A site that mixes oily patches, exposed backbone and acidic side chains poses a chemical problem: a binder must cover the greasy surface without leaving polar groups stripped of water and unpartnered. The target here is the bacterial UPF0301 protein CL908_01355, and the binder is a helical minibinder of 85 residues. Every structure and outcome below is a computed prediction, not a laboratory measurement.

Target sequence: MSRSELCSSLLVAMPQLSDPNFRRAVVLLVHHDAESTFGLVLNRDVELSVRELCESLEFHWNGHPTAEVNWGGPVESNIGWLLFQDDLDTVLAEEVEDGQVSRLEGELCFAGSMDVLRQLAEHPPSDLRIFLGYAGWGSGQLESELAQGAWVVAPLSPEVVFDIPNDEMWDHVLRAMKIDPATLISTAGVH

Starting design: SFFRRFKKIRKKLIKAIIRLIRALIEEDDDDDDEDDDEIDDLFDELEKFFRHSLDFRLRRILRAALNGDPEDWETVLEILEKLLQ

Predicted complex (target, then binder):
């Protein structure tokens, strides 16, 4: 099994997951190696506007006034992450140091730096999401959960990341995989 | 390697904040001009590390320490050292 095959994949939470942090979650895997795995929950938000976040950092948000920050997962809830699309390397007005932006697949870019956030806030692209926190797995943990049927692995789709509403995303990805969400709910033993 | 780079930068940022606060404590205790040059260098170093990180907690901790009461700086150091562990 190639570790790079899971990078830039979507994990769709199955009902077997008991962790309430991940009930009906869709998670984008950003990094996966033998020691650790890093992902972003795509379909939850926090009660914090992007404007409020940027103002707390003493710069202005020039995008949609009601844009909301997303909840990326339960780990390090004070650390921010950025997903955006950049087809021709034109989204950032100024060069950033090497390693501040990672290309995941196609035009999808991932970053976690102030230099990138400041530039995106000044000239926001239409395909931009901002997250607080992340989902992490320790050595072997994701593989064990996959073996137990806790996740369905789906291919990355920029449409899912940017165009599907959070409350529709779980159903959407499952149906794209030809899985009827209604067949996944057990009525017995639920508390 | 992105995740390794993220962890490395965060650790360096915490260490740089600790060094800055310790230098500020020592300047407050004497008037040696060499401490001023060290403090300026540490601020420059912090700005470089913050450009590579979106850690809002560390930024708020630093801001609160710099705007707050110097009597609280030892407590801030204890918090930061626990974050390194």

Each candidate edits the working design, the best so far. Target residues are marked as such, and all others are the binder's.

## Candidate 1

Is His52 to Asn a good idea or a bad idea for binding?

Result: A bad idea; predicted binding drops. His52, in a loop, lies against target Glu97 and Gln100 and hydrogen-bonds to the glutamate. With Asn, the binder cannot be placed reliably, perhaps because the smaller amide covers less surface than a ring. His52 stays.

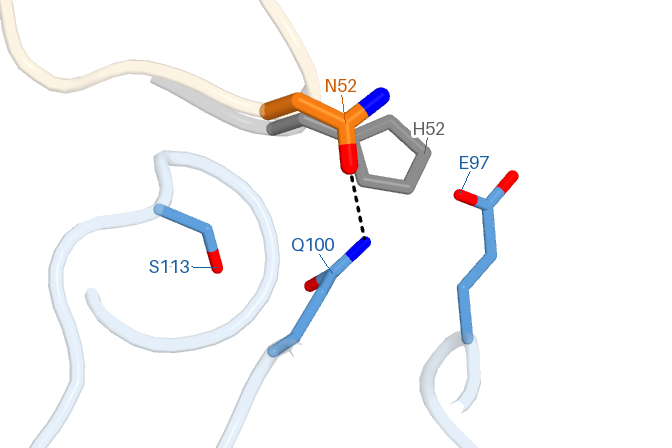
His52 to Asn beside target Glu97, Gln100 and Ser113, with the old side chain gray, the new one orange and target residues blue. These views use one predicted model apiece and draw its polar contacts as dashes; only those that persist from model to model count as bonds in the text.

## Candidate 2

If Leu54 to Lys, Phe56 to Leu, Arg57 to Pro and Arg63 to Gln were the only edits, would binding remain the same?

Result: No, it is predicted to fall sharply. Leu54 nestles among target Leu82, Met114 and Leu117, and Phe56 meets target Leu53, Leu57 and Leu132. Arg57 touches target Asn78, while Arg63 is peripheral. No dependable bound arrangement emerges. A buried charge or a proline in helix 3 could be responsible, but neither is tested alone. All four edits are dropped.

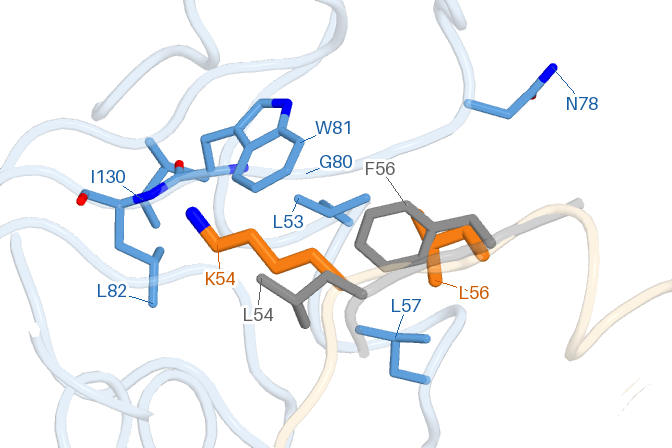
Leu54 to Lys and Phe56 to Leu, laid onto the earlier pose, near target Leu53, Leu57, Trp81 and Leu82.

## Candidate 3

What does Leu54 to Met do to affinity?

Result: Nothing meaningful; predicted affinity holds steady. Met keeps the same neighbours and the backbone hydrogen bonds to target Gly80 and Gly112, while Phe56 gains contact with target Gly80 and Met114. The pocket appears to accept either hydrophobic chain. Leu54 stays.

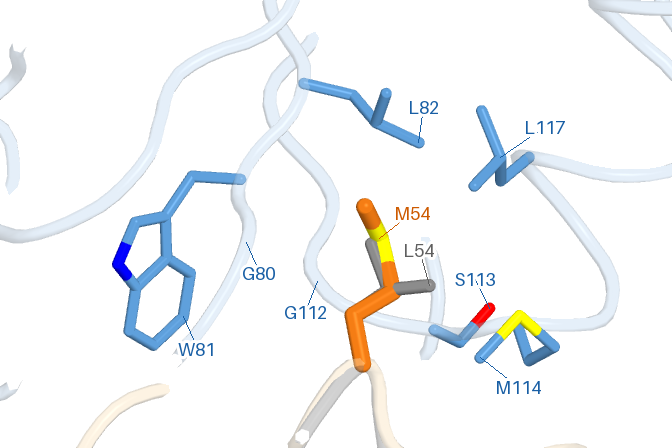
Leu54 to Met among target Gly80, Leu82, Gly112, Met114 and Leu117.

## Candidate 4

Up, down or flat: where does Arg10 to Tyr send binding?

Result: Far down, in the prediction. Arg10, on helix 1, forms a salt bridge with target Glu76. Neutral Tyr cannot replace that charge pairing, which may explain why the binder's position becomes uncertain. Arg10 stays.

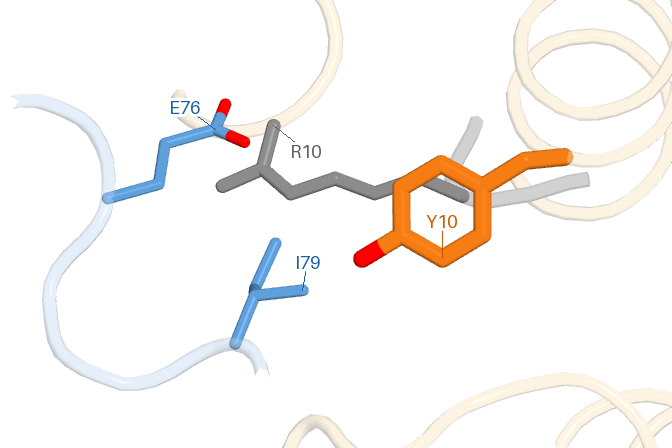
Arg10 to Tyr near target Glu76 and Ile79.

## Candidate 5

What happens to affinity when Phe56 to Ala is introduced?

Result: Predicted affinity falls steeply. The ring reaches from helix 3 to target Leu53, Leu57 and Leu132. A methyl group probably leaves this oily cluster uncovered, and the candidate has no convincing placement. Phe56 stays.

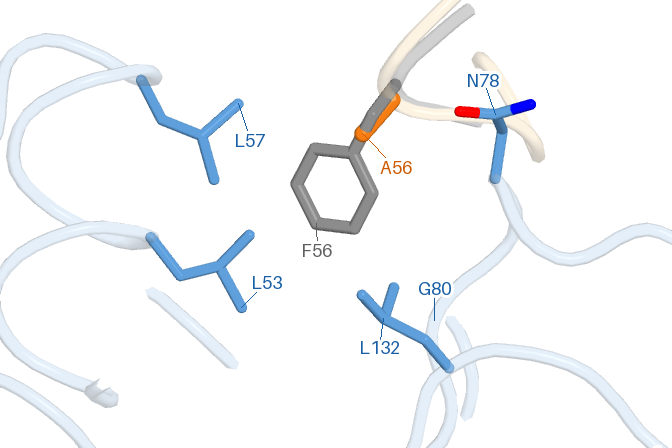
Phe56 to Ala, laid onto the earlier pose, near target Leu53, Leu57, Asn78 and Leu132.

## Candidate 6

Are Phe2 to Leu, Phe50 to Lys, Arg51 to Ile and Ser53 to Gly together a good idea or a bad one?

Result: A bad one; modelled binding drops greatly. Phe2 rests against target Trp81 and Phe110, and Arg51 pairs with target Asp115, while Phe50 and Ser53 only graze the surface. The new complex is too uncertain to read. Lost aromatic contact, lost charge pairing or a floppier loop might each contribute. None of the edits is kept.

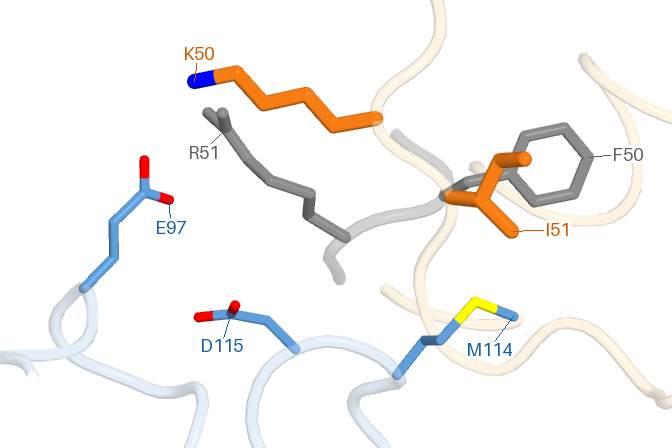
Arg51 to Ile and Phe50 to Lys near target Glu97, Met114 and Asp115.

## Candidate 7

With only Arg51 to Tyr and Arg60 to Met, would binding remain the same?

Result: No, a large decrease is predicted. Arg51, on helix 2, makes a salt bridge to target Asp115, whereas Arg60 merely brushes target Asn78. Losing the bridge seems the likelier cause, though the edits come together and yield no trustworthy structure. Both are discarded.

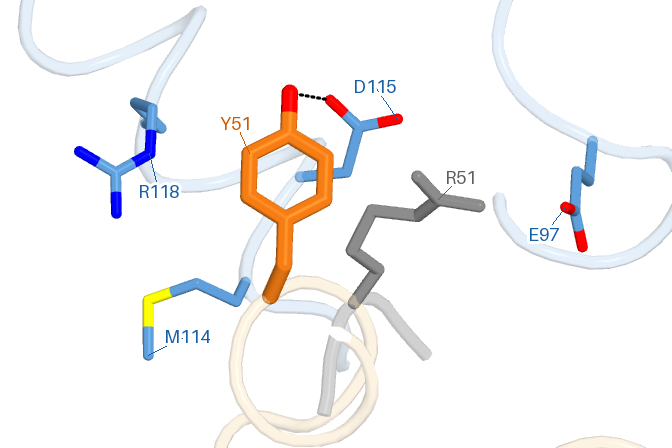
Arg51 to Tyr near target Glu97, Met114, Asp115 and Arg118.

## Candidate 8

What do Arg51 to Lys, His52 to Phe, Leu54 to Phe and Arg63 to Val do to affinity?

Result: They raise predicted affinity greatly. Lys51 shifts the salt bridge from target Asp115 to target Glu97 and makes backbone-involving hydrogen bonds with target Gln100 and Ser113. Phe52 gives up histidine's hydrogen bond but covers target Glu97, Gly99 and Gln100. Phe54 keeps its backbone bonds and also reaches target Trp81 and Ile130. Val63 settles against target Leu57 and Glu58, where Arg made little contact.

Elsewhere, Phe50 gains a backbone bond to target Met114, and Phe56 loses touch with target Leu132. Broader nonpolar contact plausibly helps, but no single edit can claim the gain. This becomes the working design.

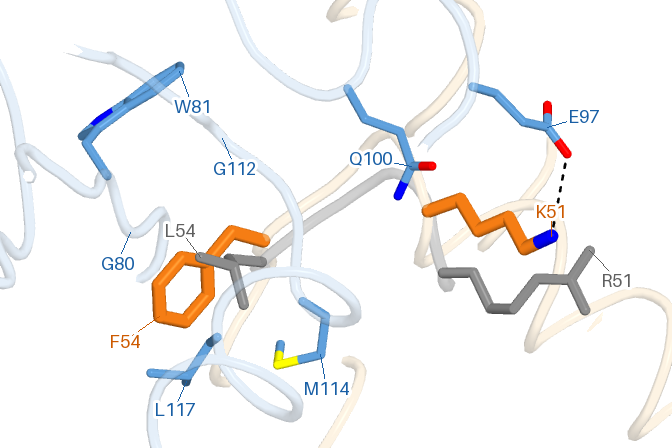
Leu54 to Phe and Arg51 to Lys near target Trp81, Glu97, Gln100 and Met114.

## Candidate 9

Up, down or flat: how does binding move with Phe50 to Trp, Lys51 to Asp, Ser53 to Thr and Arg60 to His?

Result: Down, by a wide computed margin. Asp51 loses the salt bridge to target Glu97 and sits against target Asp115, where like charges probably repel. Thr53 lacks serine's backbone bonds to target Gly112 and Met114, and His60 lets go of target Ser56. Trp50 still touches target Met114, but the backbone bonds made by Phe50 pass to Asp51. The blame cannot be divided, and the working design stands.

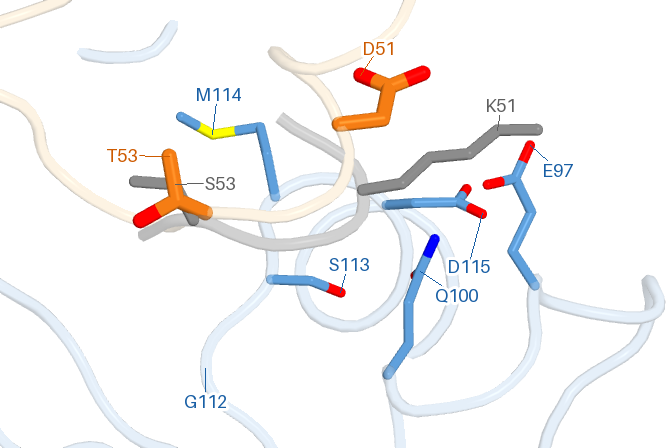
Lys51 to Asp and Ser53 to Thr near target Glu97, Gly112, Met114 and Asp115.

## Candidate 10

What happens to affinity with Phe2 to Ile and Lys51 to Ser?

Result: Predicted affinity plunges. Phe2 lies against target His31, Phe38 and Trp81, and Lys51 pairs with target Glu97. Without the ring and the charge, the binder finds no clear position; either loss could matter. Neither edit is kept.

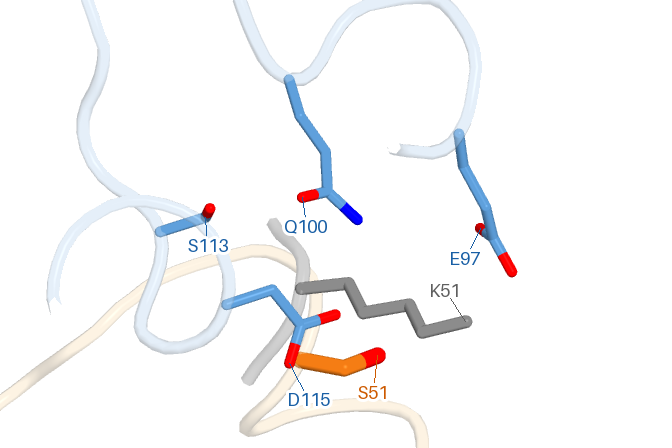
Lys51 to Ser near target Glu97, Gln100, Ser113 and Asp115.

## Candidate 11

Is Phe54 to Met a good idea or a bad idea?

Result: A good idea; predicted affinity rises. Met54 no longer reaches target Ile130 but keeps the other pocket contacts and the backbone bonds. Phe56 gains contact with target Gly80, Met114 and Leu117, although Lys51 loses a hydrogen bond to target Gln100. A flexible chain may leave Phe56 more room than a ring does, which would fit Met having matched Leu earlier. Met54 joins the working design.

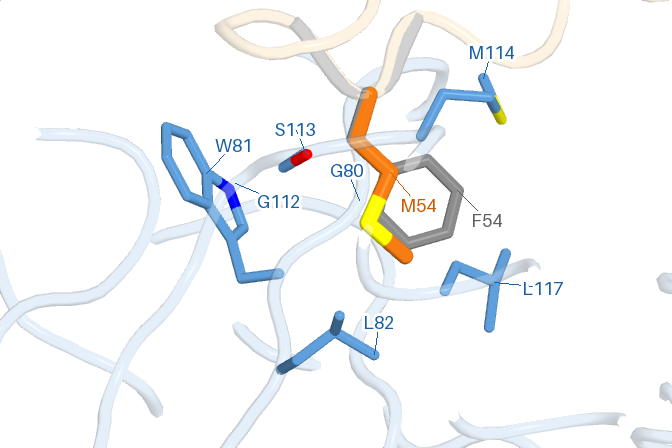
Phe54 to Met among target Trp81, Leu82, Met114 and Leu117.

## Candidate 12

If Ser1 to Glu and Phe52 to Leu were the only differences, would binding hold?

Result: No, it is expected to decrease greatly. Ser1 touches target Glu35, whereas Glu1 only skims target His31 and Asp33, possibly repelled by the nearby acids. Leu52 keeps contact with target Gln100 but loses target Gly99, and Lys51 loses its salt bridge. A ring at 52 may steady this loop, though the two effects are not separated. Both edits are dropped.

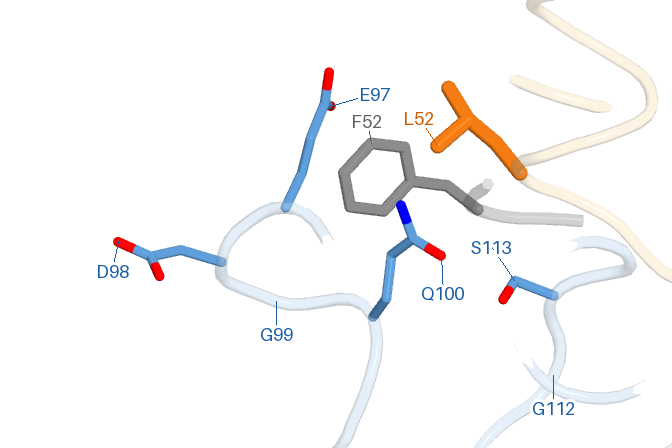
Phe52 to Leu near target Glu97, Asp98, Gly99 and Gln100.

## Candidate 13

What does Arg59 to Gln do to affinity?

Result: It lowers predicted affinity. Arg59, on helix 3, lies along target Leu57, Phe59 and Met114. The shorter Gln misses target Phe59, suggesting that reach matters here. Some helix 1 contacts also slip, including that of Phe3 with target Tyr134. Arg59 stays.

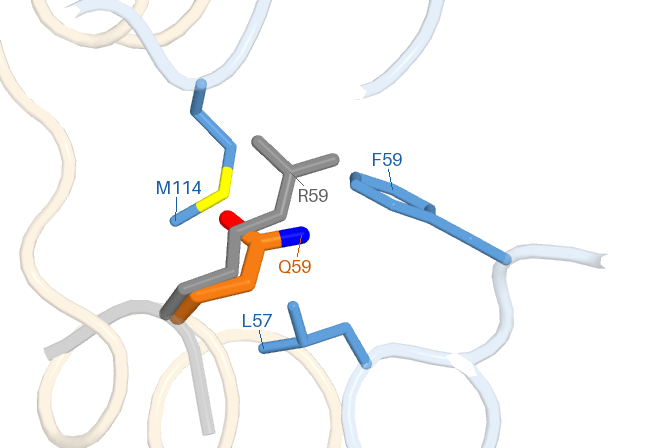
Arg59 to Gln beside target Leu57, Phe59 and Met114.

## Candidate 14

Up, down or flat: how does binding respond to Ser1 to Arg and Arg10 to His?

Result: Steeply down, as modelled. Arg1 retains only a faint contact with target Glu35. His10, shorter and mostly neutral, loses the salt bridge to target Glu76 and just grazes target Ile79. The earlier Tyr10 result makes that bridge the likelier explanation. Neither edit is kept.

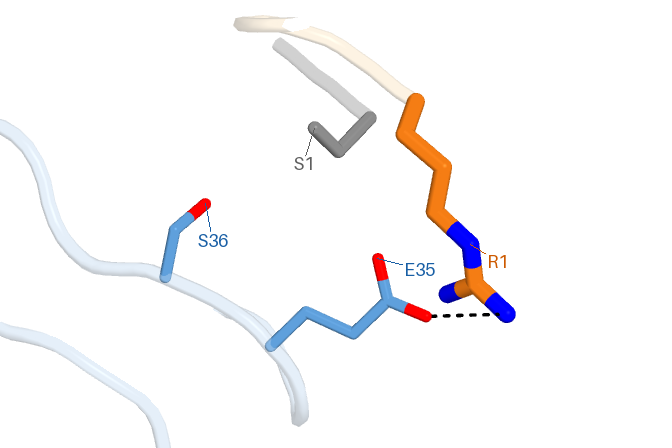
Ser1 to Arg near target Glu35 and Ser36.

## Candidate 15

What happens to affinity with Phe6 to Gln and Leu83 to Glu?

Result: Predicted affinity rises. On helix 1, Phe6 touches target Trp81 and Tyr134, while Gln6 keeps only the tryptophan. Position 83, on helix 4, has no lasting target contact before or after. The contacts do not explain the gain, and neither edit is isolated. Both are carried forward.

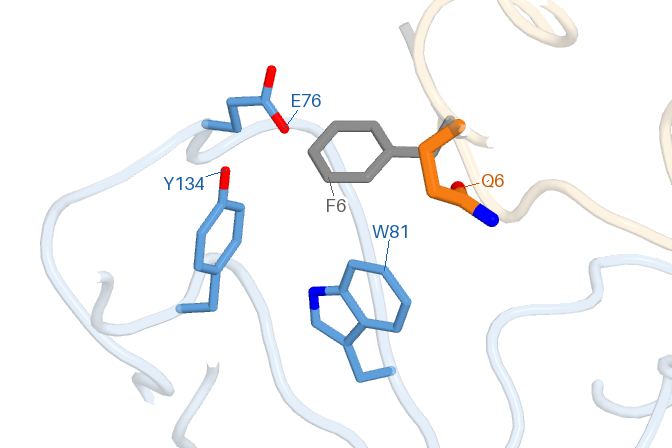
Phe6 to Gln near target Glu76, Trp81 and Tyr134.

## What this target wants

Candidate 15 is the best design overall, with a confidently modelled interface and far better predicted binding than the start. It carries Phe6 to Gln, Arg51 to Lys, His52 to Phe, Leu54 to Met, Arg63 to Val and Leu83 to Glu.

Final design: SFFRRQKKIRKKLIKAIIRLIRALIEEDDDDDDEDDDEIDDLFDELEKFFKFSMDFRLRRILVAALNGDPEDWETVLEILEKELQ

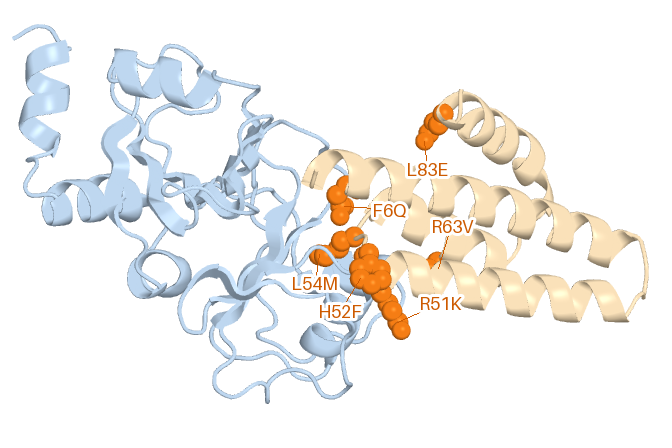
The final complex, with the target pale blue, the binder pale orange and side chains that differ from the start as orange spheres.

The predictions favor an interface centred on binder residues 50 to 56, whose backbone hydrogen-bonds to target Asn78, Gly80, Gly112, Met114 and Asp115. Within that stretch, they favor Phe56 against the target's leucine cluster, a ring at 52, and a hydrophobic chain at 54, where Met matches Leu in one setting and beats Phe in another.

Around this core, they favor positive charges at 10 and 51, facing target Glu76 and Glu97, and a long Arg at 59. Phe2 and Phe3 cover the target's aromatic patch and Val63 meets target Leu57, though none is tested alone. The predictions argue against shrinking Phe56 or removing either salt bridge and, less certainly because the edits are combined, against a charge at 54, proline at 57, or acids at 1 and 51.